Tuning a nanobody against Mlr0862 from Aureimonas

The target is the Mlr0862 protein from an unclassified Aureimonas, possibly just one domain of it, and the binder is a 122-residue nanobody.

Target sequence: MVKKGFETDATIDDQATSLAIEGLSFVASDTVLFNRFLRLTGLELENLRDAAGEPAFLAGVLDFIIGDETTLEEFAAHAGVRPQDVAAARRAFGTDYAESFS

Starting nanobody: QVQLQESGGGLVQAGGSLRLSCAASGNIDNAIAMGWYRQAPGKERELVAGIIYGRGTFYADSVKGRFTISRDNAKNTVYLQMNSLKPEDTAVYYCAVMLINENSERPVEYYWGQGTQVTVSS

Folding the sequences together gives this model.
Amino acid sequence: MVKKGFETDATIDDQATSLAIEGLSFVASDTVLFNRFLRLTGLELENLRDAAGEPAFLAGVLDFIIGDETTLEEFAAHAGVRPQDVAAARRAFGTDYAESFS
Amino acid sequence: QVQLQESGGGLVQAGGSLRLSCAASGNIDNAIAMGWYRQAPGKERELVAGIIYGRGTFYADSVKGRFTISRDNAKNTVYLQMNSLKPEDTAVYYCAVMLINENSERPVEYYWGQGTQVTVSS
């Protein structure tokens, strides 16, 4: 018997995916913000389409937004959610924690 | 530039079905994502269903199992098949496509259709 490790992850994944897509749209609507996103993630524009199919990419979009308080507040207002809803969506993408070395 | 035109909306009784179509006037082969949103009166716009290139489809919980999103690349069209419709599905439905713009200061562009009304009577 194989379990996925999360009881509600399928439903949460779809909602988190939706918010991450809105996050990408939000970030991409501001040229300065988007260029910073590419610099921080190391992505090239030519690879963006293929990268967008990776769960890690969408999680990375949310990480970028969460990593700057002003960006987070503006995005949350844009999306009609609370900043903590954005953090919750990020957690739905993965079980691995980058902060294990802090 | 891309223009999106929705069609297929209308009035239908609860339990019925509708198929929405979204015809693109430009090339959407390089879309990162495409999908359907809806907005009911007095409510915020919400995602209904989407397709992410390389990952597949995803659905809002409220429509999962009843709605199916699909794409016909040959016809440059995105579809939303809506079955088992409920009065709470009443909304204006919008098609959206997210594209890469390789030549621009706006590297990702997001296009919206004009919307099509779906009304589900009880």

The site is mostly helical. It runs along target residues D14 to S29 and takes in F34 and the stretch from L45 to G53. Numbering is sequential along each chain, with no antibody scheme. Every structure and binding effect here is computed, and none is measured. All mutations are in the nanobody, and each variant is built on and compared with the reference, meaning the best design so far.

A31Y, in CDR1, is predicted to be helpful and becomes the reference. Both alanine and tyrosine hydrogen-bond to target R49 through their backbone, so the contacts do not explain the gain.

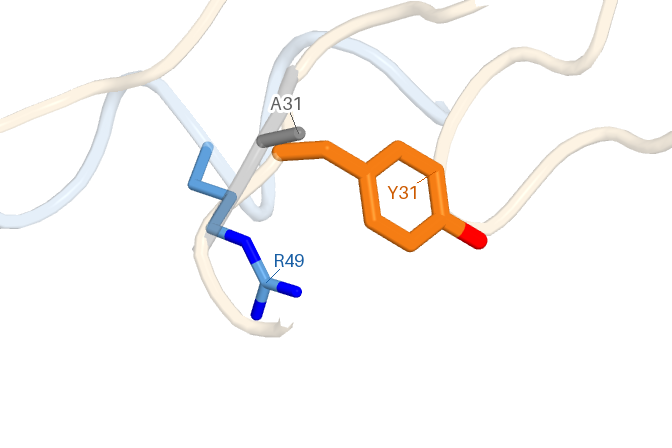
A31Y beside target R49, with the old side chain in gray, the new one in orange and the target in blue. In every panel, a dashed line is a polar contact in that particular model; the text counts only contacts that most of the models share.

With F58I in CDR2, predicted affinity increases greatly, and the mutation is kept. Phenylalanine rests against target T17 and I21, whereas isoleucine lies along D14, T17 and S18. Binder R55 also gains a salt bridge to target D14, although binder I52 and V108 lose touch with target A52 and F34, respectively. The compact branched side chain probably fits this helix better than the ring and lets CDR2 settle closer.

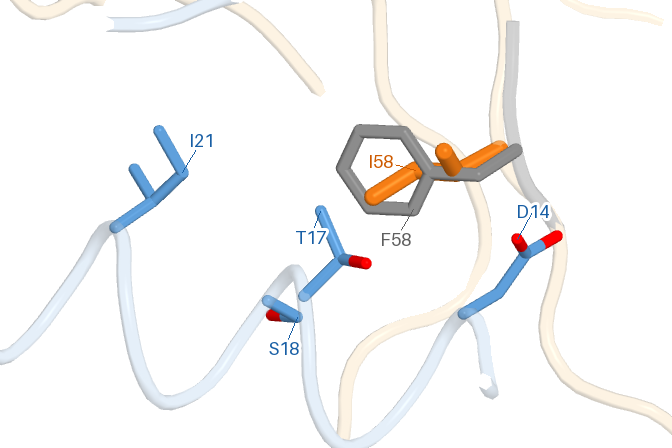
F58I with target D14, T17, S18 and I21.

I58N is predicted to be very harmful. Asparagine keeps contact with target D14 but leaves T17 and S18, and the salt bridge from binder R55 disappears. Since the two side chains are similar in size, the position seems to need nonpolar surface as well as a compact shape.

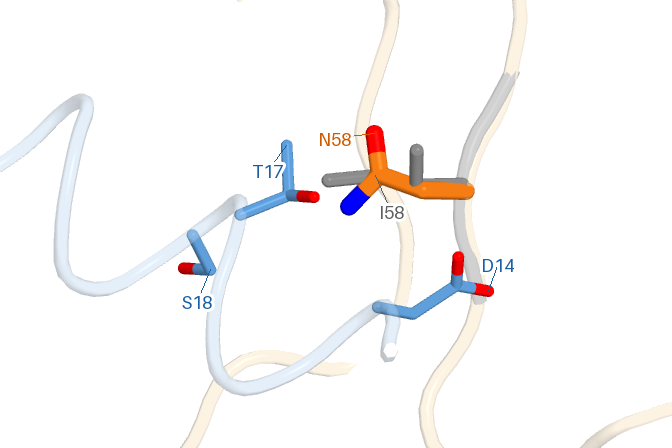
I58N with target D14, T17 and S18.

Predicted affinity decreases with R55S in CDR2. Arginine pairs with target D14, hydrogen-bonds to T17 and touches G53, while serine manages only the G53 contact. Binder I52 and I58 also lose some packing. Serine presumably lacks both the reach and the charge to engage the aspartate.

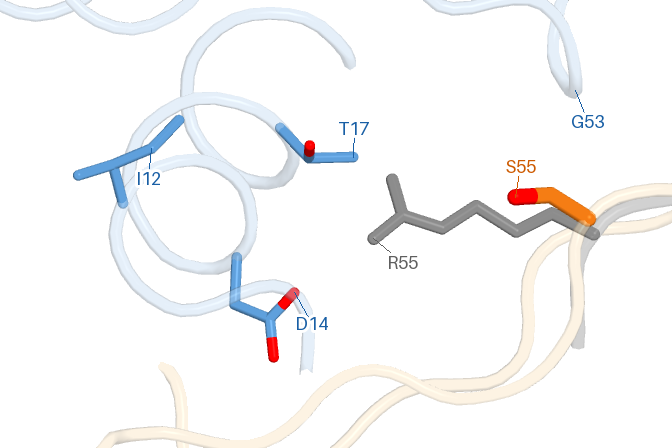
R55S with target I12, D14, T17 and G53.

N103D, in CDR3, is predicted to be harmless but no improvement, so it is not kept. Neither residue makes lasting contact with the target, which may be why the added charge matters little.

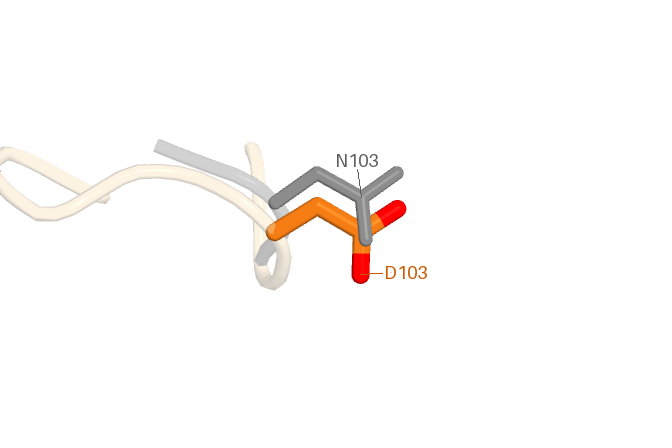
N103D, with no target residue close enough to draw.

Y31Q, Y53H and P107W together cause a large decrease in predicted affinity. Q31 retains the backbone bond to target R49. In CDR2, H53 adds hydrogen bonds to target R49, D50 and G53. In CDR3, W107 keeps proline's contacts with target F34 and L45 and extends to N35 and L38. Meanwhile, binder framework residue R45 loses its salt bridge to target E22. The bulky tryptophan might shift the nanobody, but no single mutation can be blamed, and extra contacts evidently guarantee nothing.

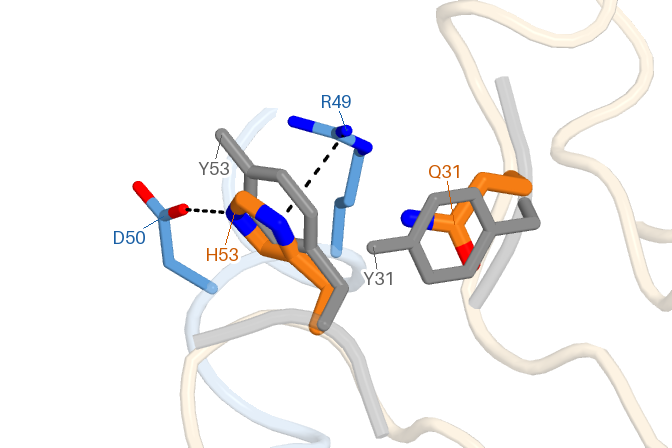
Y53H and Y31Q with target R49 and D50.

The CDR1 combination D29Y, I32F and A33S is predicted to be very harmful. Y29 keeps the backbone bond to target R49, and S33 touches target I21 as alanine does. I32 only grazes target L24, L48, R49 and A52, whereas F32 presses against I21 and A52, and binder I58 loses target S18. Crowding by the ring or a hydroxyl beside nonpolar I21 could be responsible, but these effects cannot be separated.

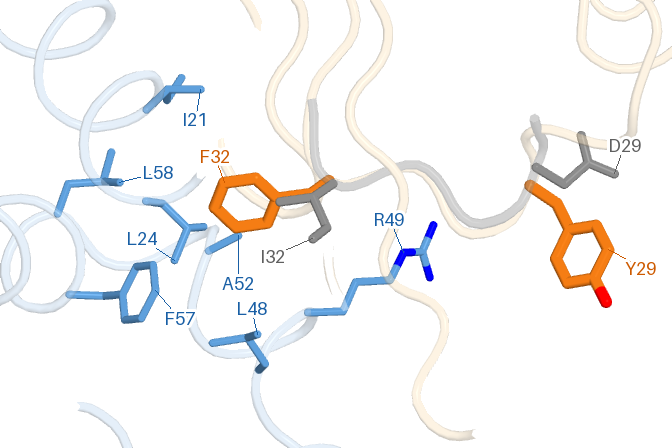
I32F and D29Y with target I21, L24, L48, R49, A52, F57 and L58.

Predicted affinity increases with Y53H, T57S and Y110T, and all three enter the reference. Where Y53 simply leans on target R49 and D50, H53 hydrogen-bonds to both and adds a backbone-to-backbone bond with target G53. In CDR3, T110 replaces tyrosine's packing against target S25 with a hydrogen bond. Position 57 stays clear of the target, while binder I52 and V108 regain target A52 and F34. Matching polar side chains to polar partners is a plausible explanation, but the credit belongs to the set, especially as Y53H also appears in an unfavorable combination.

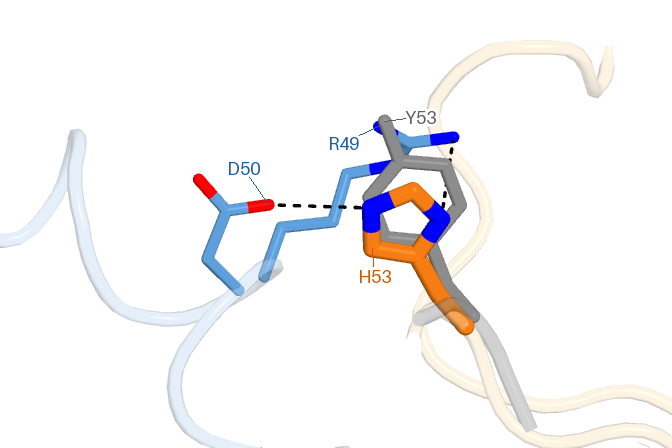
Y53H with target R49 and D50.

I28L, in CDR1, leaves predicted affinity about level and is not adopted. It exchanges similar hydrophobic residues at a position with no persistent target contact.

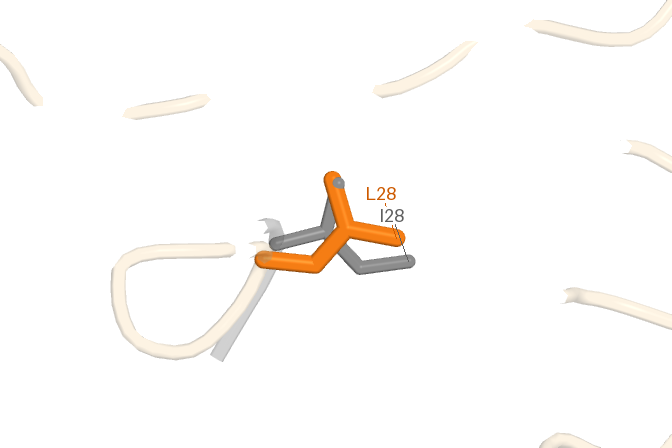
I28L, with no target residue within drawing range.

Combining Y31D, G54P and R106S is predicted to do considerable harm. D31 adds a salt bridge to target R49, and P54, like glycine, only brushes the target near G53. S106 loses arginine's hydrogen bond to the backbone of target S29, and binder A33, I52 and R55 all lose packing. Proline may distort CDR2 by restricting a flexible backbone, though it is not tested alone. The new charge pair does not rescue the set.

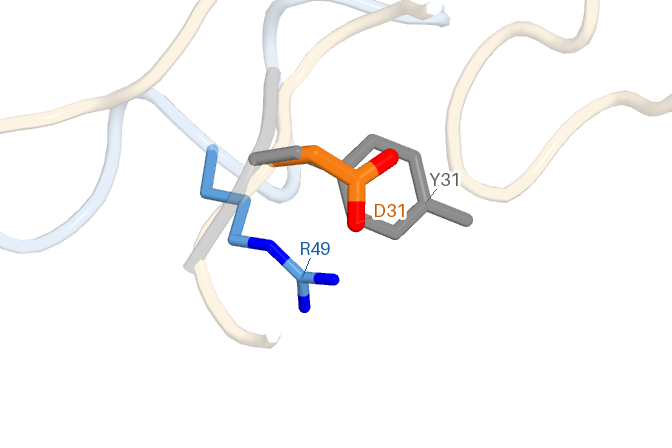
Y31D beside target R49.

T110I brings a large decrease in predicted affinity. Isoleucine still touches target S25 but cannot hydrogen-bond to it. Binder R106 also loses its bond to target S29, and binder A33 leaves target I21. Both threonine and isoleucine branch near the backbone, so the missing hydroxyl is a likely cause, perhaps along with the extra bulk.

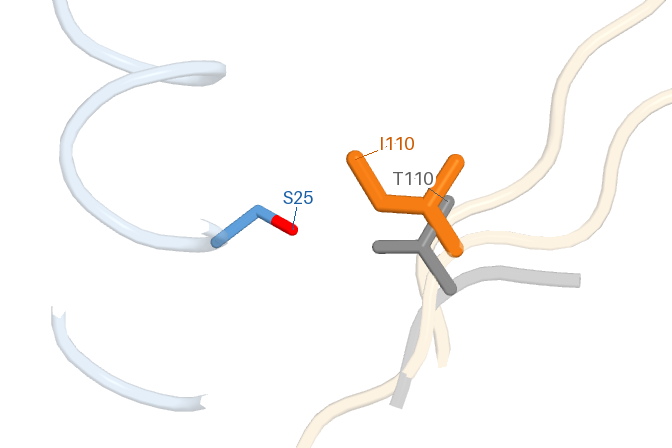
T110I beside target S25.

Y31S is predicted to be harmless, with no gain, and tyrosine stays. The backbone bond to target R49 survives, while binder H53 gains packing against target D50 and binder A33 loses I21. The aromatic ring appears dispensable, despite its earlier advantage over alanine.

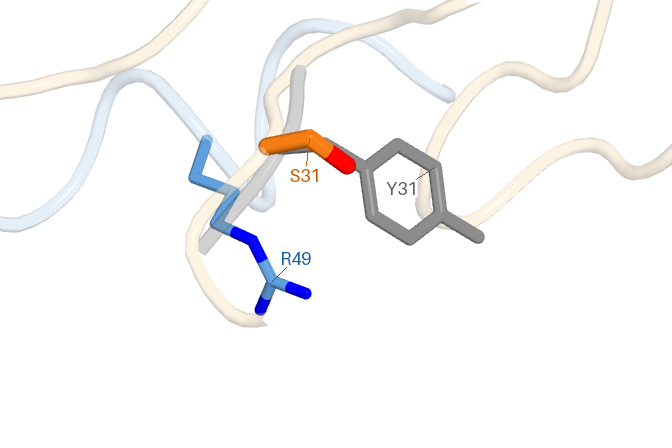
Y31S beside target R49.

Predicted affinity is essentially unchanged by P107R, which is not carried forward. Proline sits against target F34 and L45, whereas arginine hardly reaches them, and binder R106 loses its bond to target S29. The contacts do not explain why these losses cost so little.

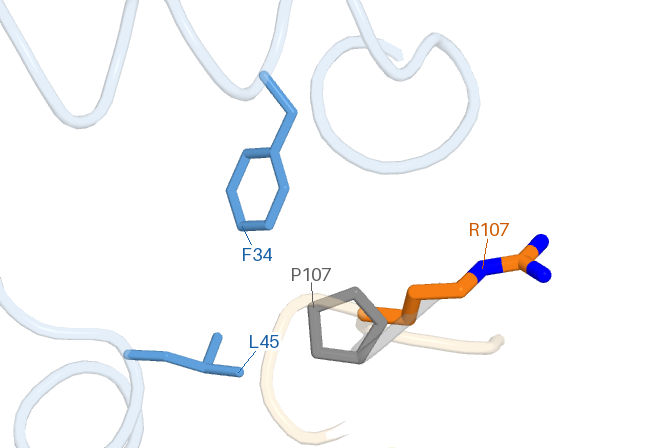
P107R with target F34 and L45.

I100V, in CDR3, is predicted to be neutral, so isoleucine remains. The shorter valine gives up target L48 but stays against L45 and R49. That remaining packing seems to be enough.

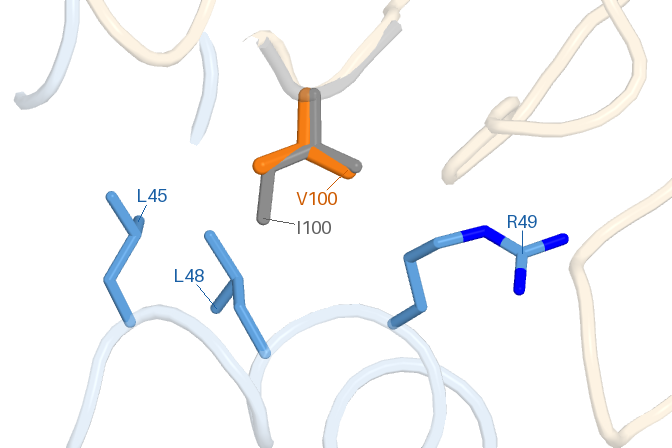
I100V with target L45, L48 and R49.

Y31H makes little difference to predicted affinity and is left out. As with serine, the backbone bond to target R49 holds, binder H53 gains packing on target D50 and binder A33 loses I21. This again suggests some freedom in the side chain at 31.

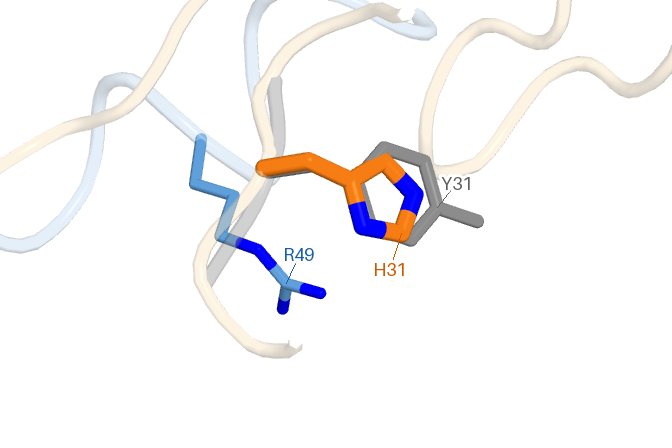
Y31H beside target R49.

Y31T, I52S and R55E together are predicted to be very harmful. The variant has no reliably modelled binding position, so its contacts are unknown. In the reference, binder I52 covers target I21 and A52, and binder R55 bonds to target A10, D14 and T17. Removing that nonpolar cover while placing a negative charge near D14 could well unsettle CDR2, but the individual contributions are unresolved.

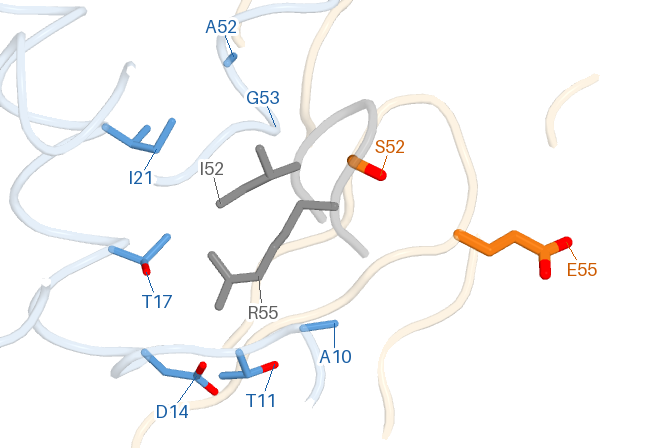
R55E and I52S laid onto the earlier design's pose, with target A10, T11, D14, T17, I21, A52 and G53.

For Y59H in CDR2, predicted affinity holds steady and the reference stands. Both residues bond to target D14 through their backbone, which probably makes the choice of ring unimportant.

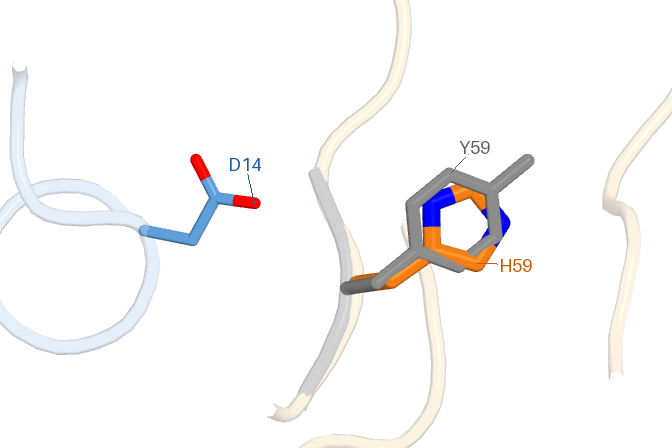
Y59H beside target D14.

Predicted affinity decreases sharply with Y31W, A33V and I52P. W31 keeps the backbone bond to target R49 and V33 still meets target I21, but P52 makes only glancing contact with the I21 and A52 that isoleucine covers. Binder R55 loses its bonds to target D14 and T17, and binder I58 loses S18. A CDR2 reshaped by proline would fit this pattern, although the other two mutations may contribute.

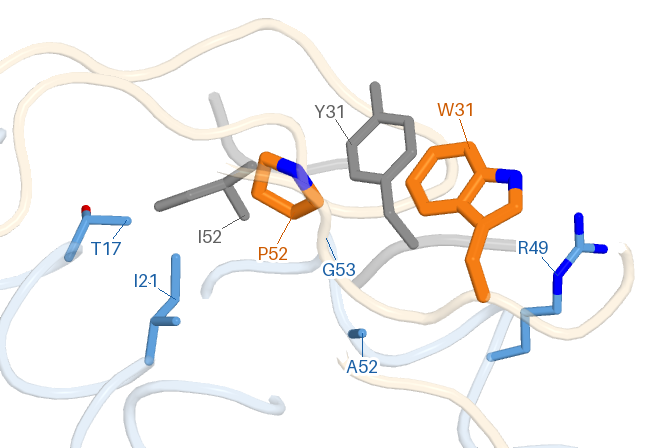
I52P and Y31W with target T17, I21, R49, A52 and G53.

R55T is predicted to be harmful. Threonine hydrogen-bonds to the backbone of target G53 but gives up arginine's salt bridge to D14 and its bonds to A10 and T17. Binder H53 also loses its backbone bond to target G53. As with serine, a short hydroxyl side chain seems a poor substitute for a long, positive one.

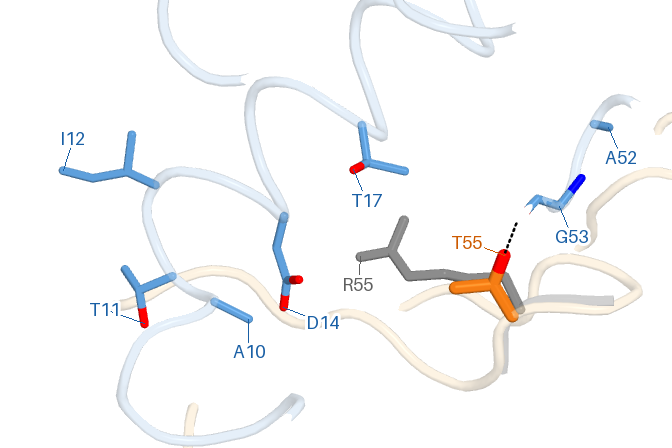
R55T with target A10, T11, I12, D14, T17, A52 and G53.

The best design overall carries A31Y, Y53H, T57S, F58I and Y110T. Its predicted binding is much stronger than the starting nanobody's, and its interface is modelled with confidence.

Final nanobody: QVQLQESGGGLVQAGGSLRLSCAASGNIDNYIAMGWYRQAPGKERELVAGIIHGRGSIYADSVKGRFTISRDNAKNTVYLQMNSLKPEDTAVYYCAVMLINENSERPVETYWGQGTQVTVSS

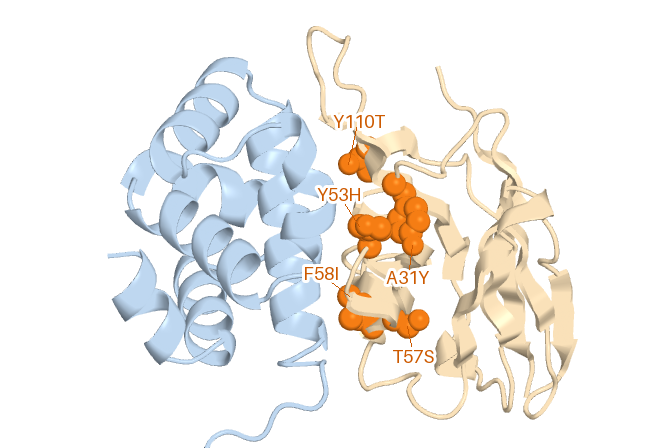
The final complex, with the target in pale blue, the binder in pale orange and the side chains that differ from the start as orange spheres.

The predictions favor a binder that combines compact hydrophobic packing with well-placed polar groups. The clearest preferences are isoleucine at 58 along target D14, T17 and S18, arginine at 55 reaching target D14, and threonine at 110 bonding to target S25. With less direct evidence, they favor isoleucine at 52 over target I21 and A52, and histidine at 53 beside target R49 and D50. Binder M98, I100 and V108 supply further nonpolar contact around target L24, L45 and F34. Positions 31 and 59 bond through their backbone and accept some substitution, as do 28, 100, 103 and 107.

The predictions argue against asparagine or phenylalanine at 58, short polar residues at 55 and isoleucine at 110. Proline at 52 or 54, serine at 52, glutamate at 55, and bulky rings at 32 or 107 also deserve caution, although each appears only in an unfavorable combination.